The target is the acetyl-CoA carboxylase biotin carboxyl carrier protein subunit from a Bacteroidales bacterium.

Target sequence: MEDQFNVNDQEQFVDFVIDNDVYRTTLNKTYKKRKPYEPHNPKKITSFMPGTIQEVFVAPGQEVTATTVLCILEAMKMKNLIFPPYNGVIKAINVTSGQMVPKNFVLIELE

Starting nanobody (VHH), numbered sequentially along the chain: QVQLVESGGGLVQPGRSLRLSCAASGYTGPPKLMAWYRQAPGKQRELVASITSRDYIYYADSVKGRFTISRDNGKNTVYLQMNSLKPEDTAVYYCNVNSHNYWGQGTQVTVSS

In silico complex, binder last:
Amino acid sequence: MEDQFNVNDQEQFVDFVIDNDVYRTTLNKTYKKRKPYEPHNPKKITSFMPGTIQEVFVAPGQEVTATTVLCILEAMKMKNLIFPPYNGVIKAINVTSGQMVPKNFVLIELE
Amino acid sequence: QVQLVESGGGLVQPGRSLRLSCAASGYTGPPKLMAWYRQAPGKQRELVASITSRDYIYYADSVKGRFTISRDNGKNTVYLQMNSLKPEDTAVYYCNVNSHNYWGQGTQVTVSS
């Protein structure tokens, strides 16, 4: 079982366990609340790899659901449909058709 | 003004086929995206298949190999050929264009022995 040790890098030092702390210790003042991983900003829909935006189908103010096709990202010769992670309303669209984007570029923001 | 009219639903036995069609009027050229969604009682509407004006096609995993989407750009019409129907395919089917929030009445598909 193993779980608890990520790492990322804190493990070698931290032998005390507990439940943790650690990331930290030397990091200081970290608590171990096992904080679950949270998305940095769930209202920002980002590209999962570099590619070209083929089409954008939505506009600011539009209500969308997790099954609404927002845009198409062509990456590695594959056309990928981009969906919102949950229902919401479009706040901003930061891309246009034909635009090349790097990985982790904010394509569309939800309110 | 845009209108969407779905047709082709019905009651059929498992294993049989139906072909749905949806005419989209009010457009001056082919829509960039045409799609079929379905909604079963008590469930949220889900995307079944979509096709772009450049013929890129997507299918939900639950229908791959059984359903085929196609479009006729001269008539702004999208079709869904549904083969090997299962009771789990029972739903109201709606077409959609360009991810708009407008939904027509849909067409009921019921697969039952």

Every structure and binding outcome here comes from prediction, and nothing has been measured.

## Positions 32 and 50

The binder's Lys32, in CDR1, forms a salt bridge with target Glu55 and rests against Phe57, while its Ser50, in CDR2, grazes target Leu81. What happens with Lys32 to Gln and Ser50 to Thr?

The variant comes out about level in the prediction, so the starting design remains the incumbent. Gln32 keeps the Phe57 contact without the salt bridge, and Thr50 brushes target Val69 and Leu81. The bridge seems dispensable, unless Thr50 compensates.

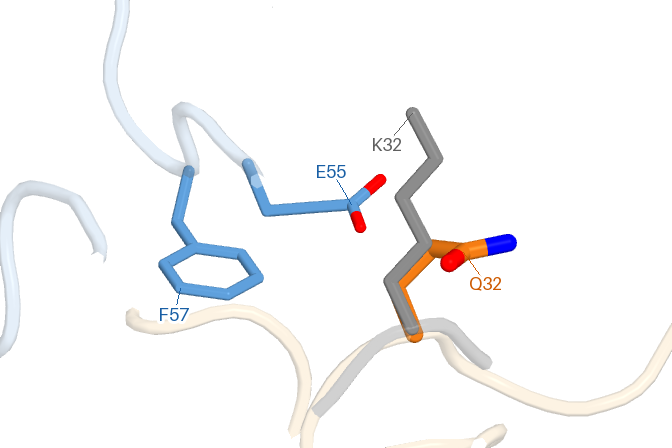
Lys32 to Gln, with the old side chain gray, the new one orange, and target Glu55 and Phe57 blue. In every panel, a dashed line is a polar contact in that particular model; only those that persist from model to model count as bonds in the text.

## Positions 98 and 99

In the binder's CDR3, Asn98 skims target Phe57, and Ser99 hydrogen-bonds to the backbone of target Val69 and, through its own backbone, to Gln62. How do Asn98 to Lys and Ser99 to Phe fare together?

They come out far behind in the prediction. No reliable binding arrangement emerges. Two larger side chains may crowd the loop, but neither can be blamed alone.

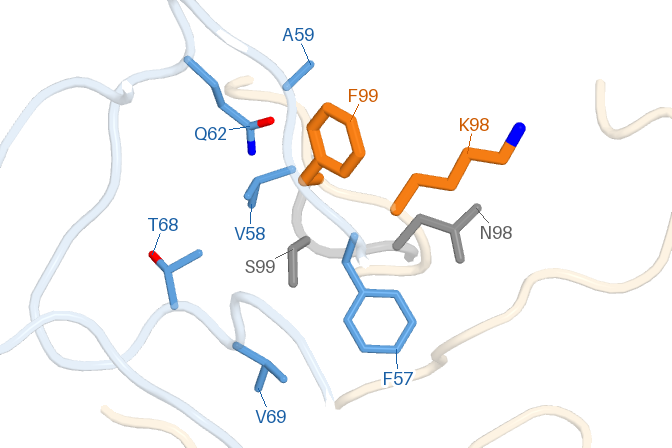
Asn98 to Lys and Ser99 to Phe, laid onto the earlier pose near target Phe57, Gln62 and Val69.

## Position 52

Thr52 in the binder's CDR2 only just reaches target Ile72. What does Thr52 to Val do?

It is expected to give a weaker binder, and threonine stays. Val52 does settle against Ile72, so the contacts do not explain the loss.

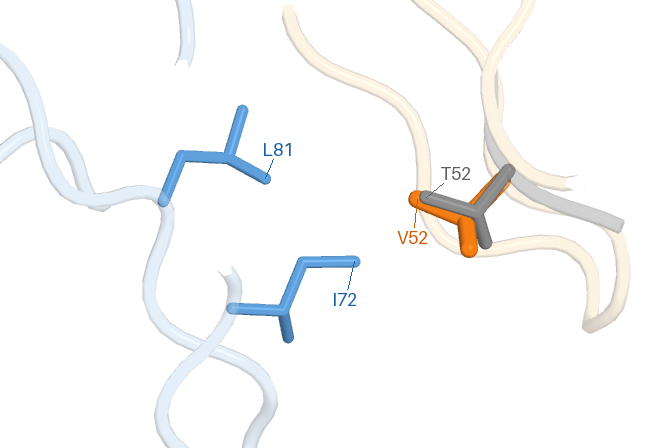
Thr52 to Val near target Ile72 and Leu81, with the old binder laid onto the new pose.

## Serine at 33

The binder's Leu33, in CDR1, lies against target Phe57 and Val69. What follows from Leu33 to Ser?

A much weaker binder is expected, and the variant cannot be placed on the target with confidence. Small, polar serine probably leaves this hydrophobic patch uncovered.

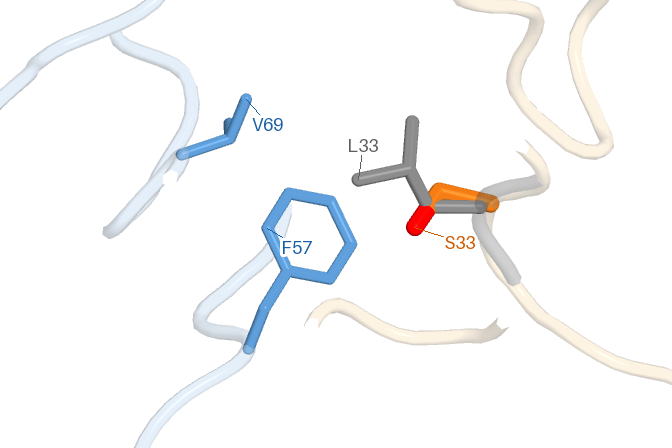
Leu33 to Ser, laid onto the earlier pose beside target Phe57 and Val69.

## Tyrosine at 54

Arg54 in the binder's CDR2 makes glancing contact with target Gln54. Where does Arg54 to Tyr leave the design?

The prediction is essentially unchanged, and the incumbent stands. Tyr54 hydrogen-bonds to target Glu55, perhaps gaining little over the bonds both could make with water.

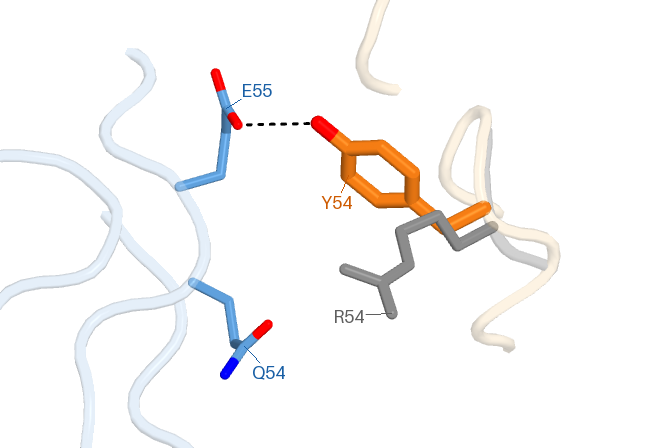
Arg54 to Tyr, with target Gln54 and Glu55.

## Valine at 33

Consider again the binder's Leu33, seated on target Phe57 and Val69. How does Leu33 to Val compare?

In the prediction it falls far behind the incumbent, with no dependable placement on the target. Valine is hydrophobic too, but shorter and branched nearer the backbone, which suggests that reach and shape matter here.

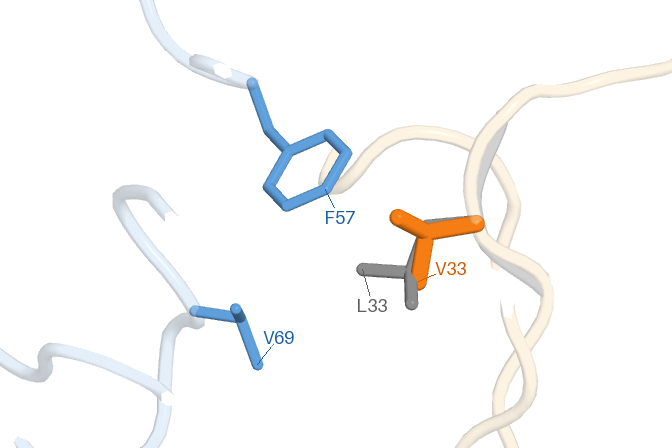
Leu33 to Val, laid onto the earlier pose beside target Phe57 and Val69.

## Phenylalanine at 33, leucine at 58

While binder Leu33 covers target Phe57 and Val69, Tyr58 in CDR2 leans on target Leu81. What if Leu33 to Phe is combined with Tyr58 to Leu?

This variant is expected to be a far weaker binder. Its position on the target is uncertain. A rigid ring may fit poorly at 33, or the ring at 58 may be missed, and the pair cannot tell us which.

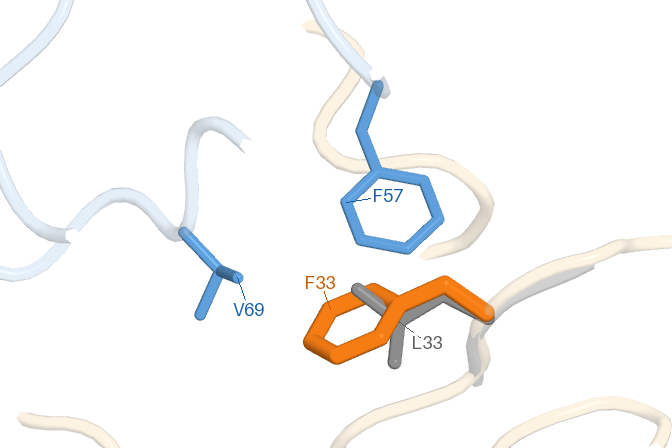
Leu33 to Phe, with target Phe57 and Val69.

## Tryptophan at 33 and 58

Take the same binder residues, Leu33 against target Phe57 and Val69, and Tyr58 against target Leu81. What comes of Leu33 to Trp with Tyr58 to Trp?

The pair comes out behind in the prediction and is dropped. Both tryptophans keep their predecessors' partners, but binder Lys32 loses its contact with Phe57. Extra bulk may disturb the fit, though neither mutation is tested alone.

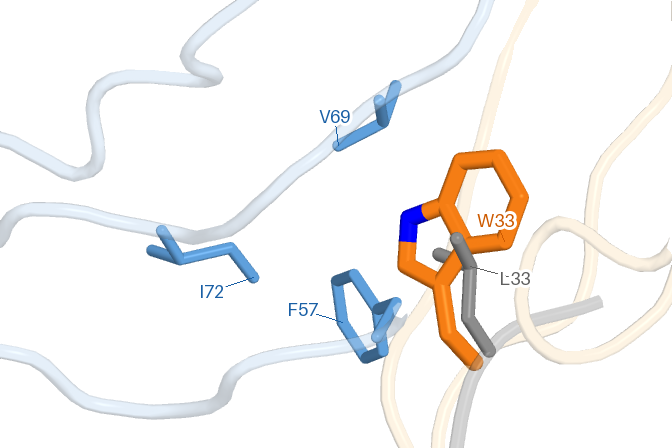
Leu33 to Trp, with target Phe57, Val69 and Ile72.

## Leucine at 50

The binder's Ser50 sits at the edge of contact with target Leu81. What would you expect from Ser50 to Leu?

The variant comes out ahead in the prediction and becomes the incumbent. Leu50 nestles against Leu81, although binder Leu33 loses its contact with target Val69. The longer hydrocarbon side chain probably fills a gap that serine and threonine are too short to close.

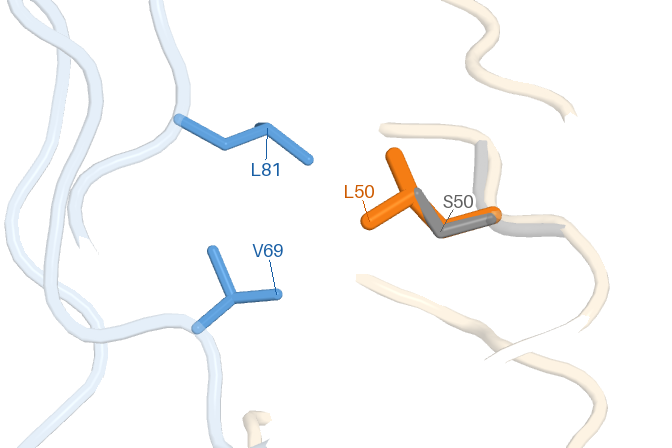
Ser50 to Leu near target Val69 and Leu81, with the old binder laid onto the new pose.

## Positions 31 and 56

Pro31 in the binder's CDR1 has no consistent target partner, while Tyr56 in CDR2 now lies against target Ile72 and Lys79. How do Pro31 to Ile and Tyr56 to Trp turn out?

A stronger binder is expected, and both mutations join Leu50 in the incumbent. Ile31 still finds no lasting partner, whereas Trp56 keeps both contacts and adds target Leu81. The broader ring is a plausible cause, but this variant does not separate the two mutations.

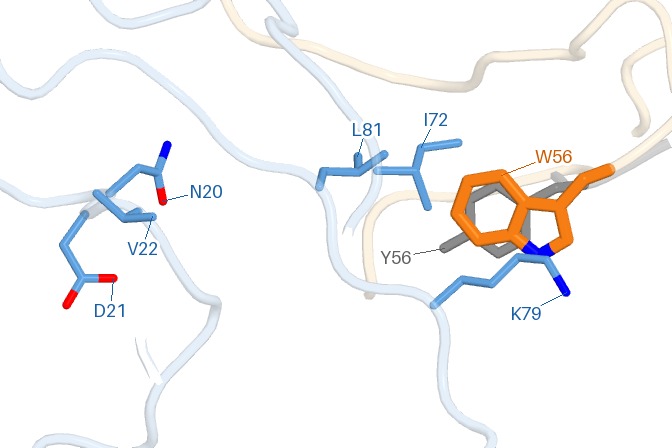
Tyr56 to Trp, with target residues including Ile72, Lys79 and Leu81.

## Tyrosine at 99

The binder's Ser99 still makes its hydrogen bonds with target Gln62 and Val69. What is the effect of Ser99 to Tyr?

It puts the variant far behind in the prediction. Tyr99 presses against target Phe57, Thr68 and Val69 and keeps the bond to the Val69 backbone, but loses the one to Gln62. Elsewhere, binder Arg54 gains a hydrogen bond to the backbone of target Gln54, and binder Leu50 comes off target Leu81. The ring may be shifting the whole binder.

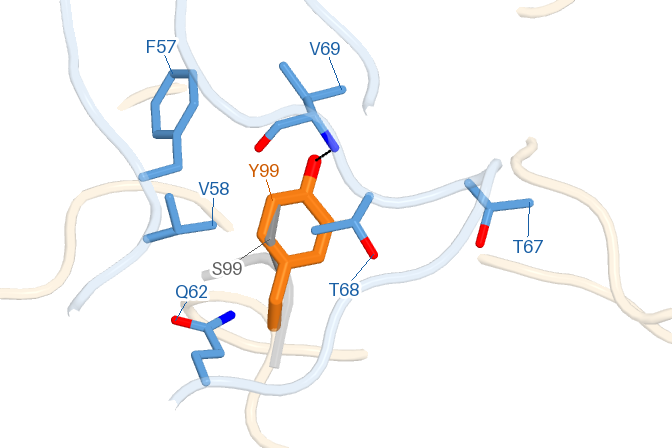
Ser99 to Tyr, with target residues including Phe57, Gln62, Thr68 and Val69.

## Positions 58 and 101

Binder Tyr58 rests on target Leu81, and Asn101 in CDR3 hydrogen-bonds to target Glu63. What about Tyr58 to Phe with Asn101 to Asp?

The prediction is roughly a tie, and neither is kept. Phe58 holds the Leu81 contact, suggesting that the ring matters more than the hydroxyl. Asp101 puts a negative charge beside negative Glu63, yet the pair shows no clear net cost.

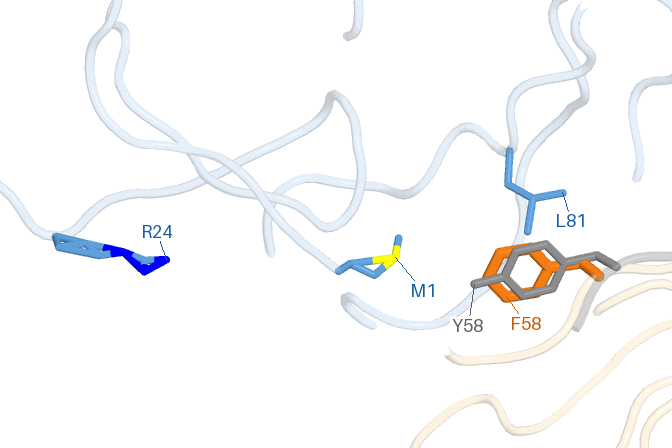
Tyr58 to Phe, with target Met1, Arg24 and Leu81.

## Position 59

Tyr59 in the binder's CDR2 makes no sustained contact with the target. How does Tyr59 to Glu fare?

Expected binding is about the same, so the incumbent keeps tyrosine. Glu59 does not engage the target either, which probably explains why the new charge is tolerated.

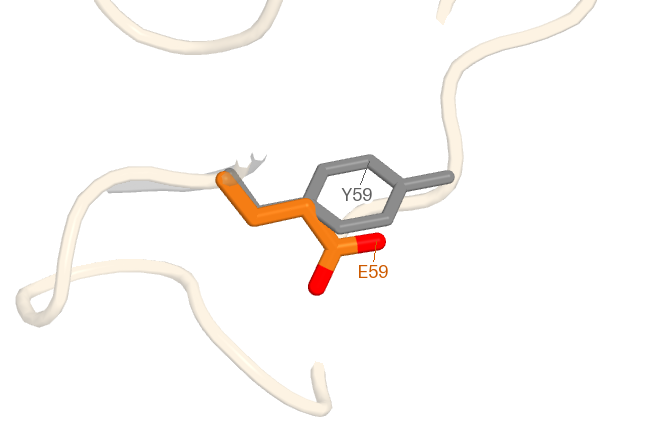
Tyr59 to Glu, with no target residue near enough to draw.

## Position 53

Ser53 in the binder's CDR2 lightly brushes target Glu55. What does Ser53 to Lys bring?

The variant finishes about even in the prediction and is not adopted. Lys53 forms a salt bridge with Glu55, but the cost of restraining a flexible side chain and shedding water may cancel the attraction.

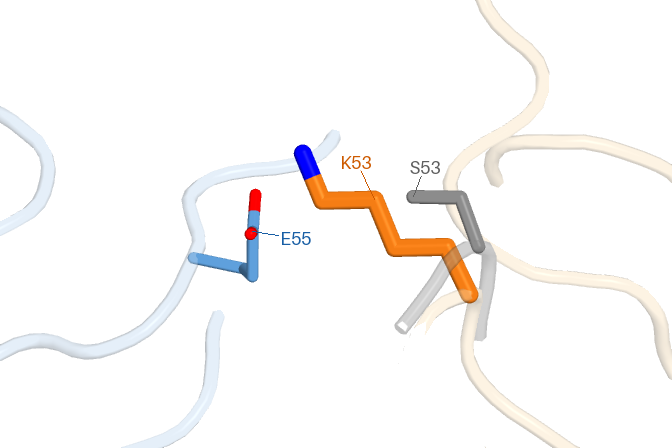
Ser53 to Lys, with target Glu55.

## Aspartate at 54

In the incumbent, binder Arg54 grazes target Glu55. What happens when Arg54 to Asp reverses its charge?

The result is expected to be a stronger binder, and it takes over as the incumbent. Asp54 forms a salt bridge with target Lys79. Two starting contacts also return: binder Lys32 pairs with Glu55, and binder Asn101 bonds to the backbone of target Glu63. A negative charge probably suits Lys79 in a way that neither arginine nor neutral tyrosine can.

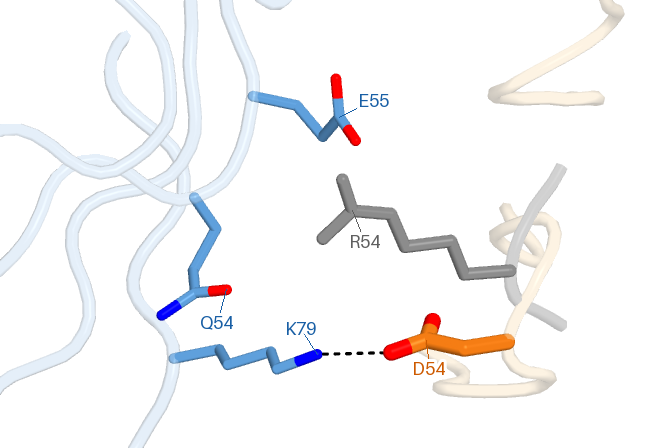
Arg54 to Asp, with target Gln54, Glu55 and Lys79.

## Tyrosine at 56

The binder's Trp56 spans target Ile72, Lys79 and Leu81. With Ile31 left in place, where does Trp56 to Tyr land?

It lands far behind in the prediction, so tryptophan stays. Tyr56 holds Ile72 and Lys79 but loses Leu81. This single mutation shows that Trp56 matters to the predicted binding in its own right, probably because its fused rings cover more of the patch.

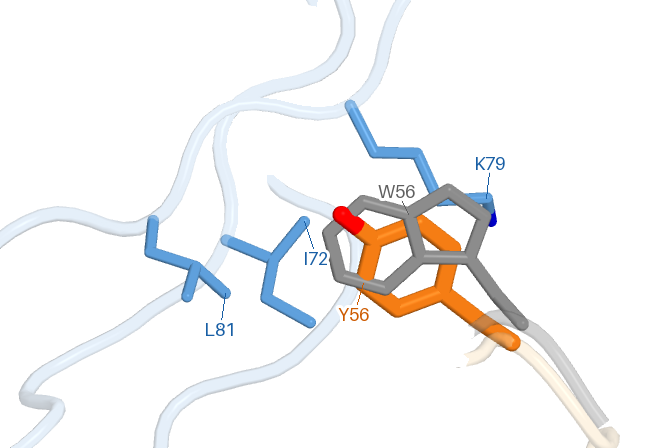
Trp56 to Tyr, with target Ile72, Lys79 and Leu81.

## Threonine at 99

Binder Ser99 is hydrogen-bonded to target Gln62 and the Val69 backbone. What does one added methyl group do in Ser99 to Thr?

The variant is expected to be a much weaker binder. Thr99 keeps the Gln62 bond and lies against target Phe57, Thr68 and Val69, but bonds to the backbone of Phe57 instead of Val69. As with tyrosine, extra bulk seems to upset a precise pair of hydrogen bonds.

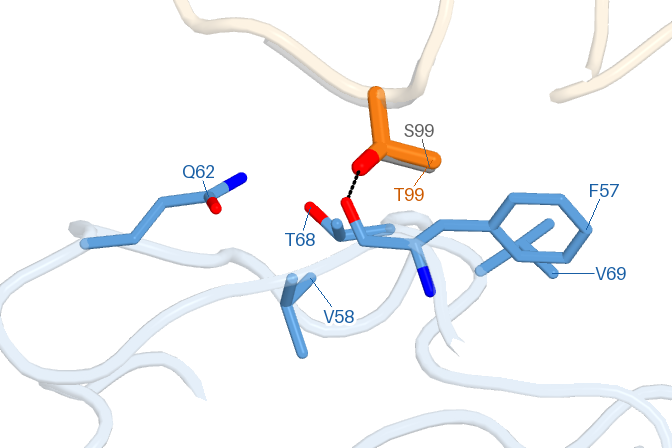
Ser99 to Thr near target Phe57, Gln62, Thr68 and Val69, with the old binder laid onto the new pose.

## What the target asks of a binder

The best design overall carries Pro31 to Ile, Ser50 to Leu, Arg54 to Asp and Tyr56 to Trp. It comes out far ahead of the start in the prediction, with a confidently modelled interface.

Final sequence: QVQLVESGGGLVQPGRSLRLSCAASGYTGPIKLMAWYRQAPGKQRELVALITSDDWIYYADSVKGRFTISRDNGKNTVYLQMNSLKPEDTAVYYCNVNSHNYWGQGTQVTVSS

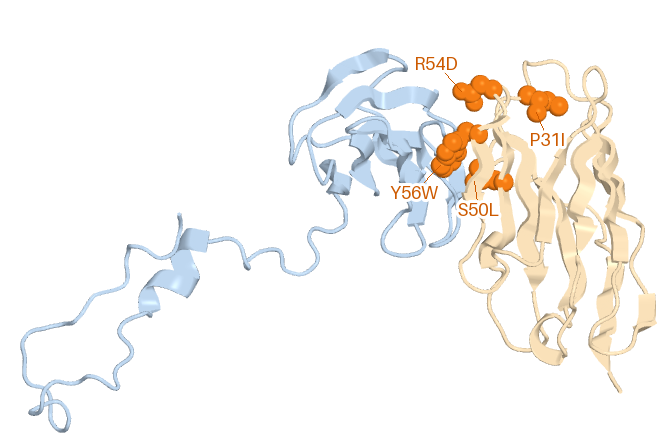
The final complex, with the target pale blue, the binder pale orange and the side chains changed from the start as orange spheres.

The predictions favor a CDR2 that covers the target's Ile72, Lys79 and Leu81, with leucine at 50, tryptophan at 56 and probably an aromatic ring at 58, plus aspartate at 54 to pair with Lys79. Binder Ile31 is carried along without evidence of a contribution of its own.

They also favor leucine at binder position 33, against target Phe57 and Val69, and a small serine at 99, bonded to target Gln62 and Val69. In the binder's framework, Tyr37 and Arg45 hydrogen-bond to target Thr67, and Leu47 meets target Phe83, though no variant tests these three.

The changes to avoid, by these predictions, are resizing Leu33, enlarging Ser99, shrinking Trp56 to tyrosine and putting valine at 52. New polar contacts with target Glu55 bring no clear predicted gain, and added contact appears to help only when it suits the fit of the rest of the interface.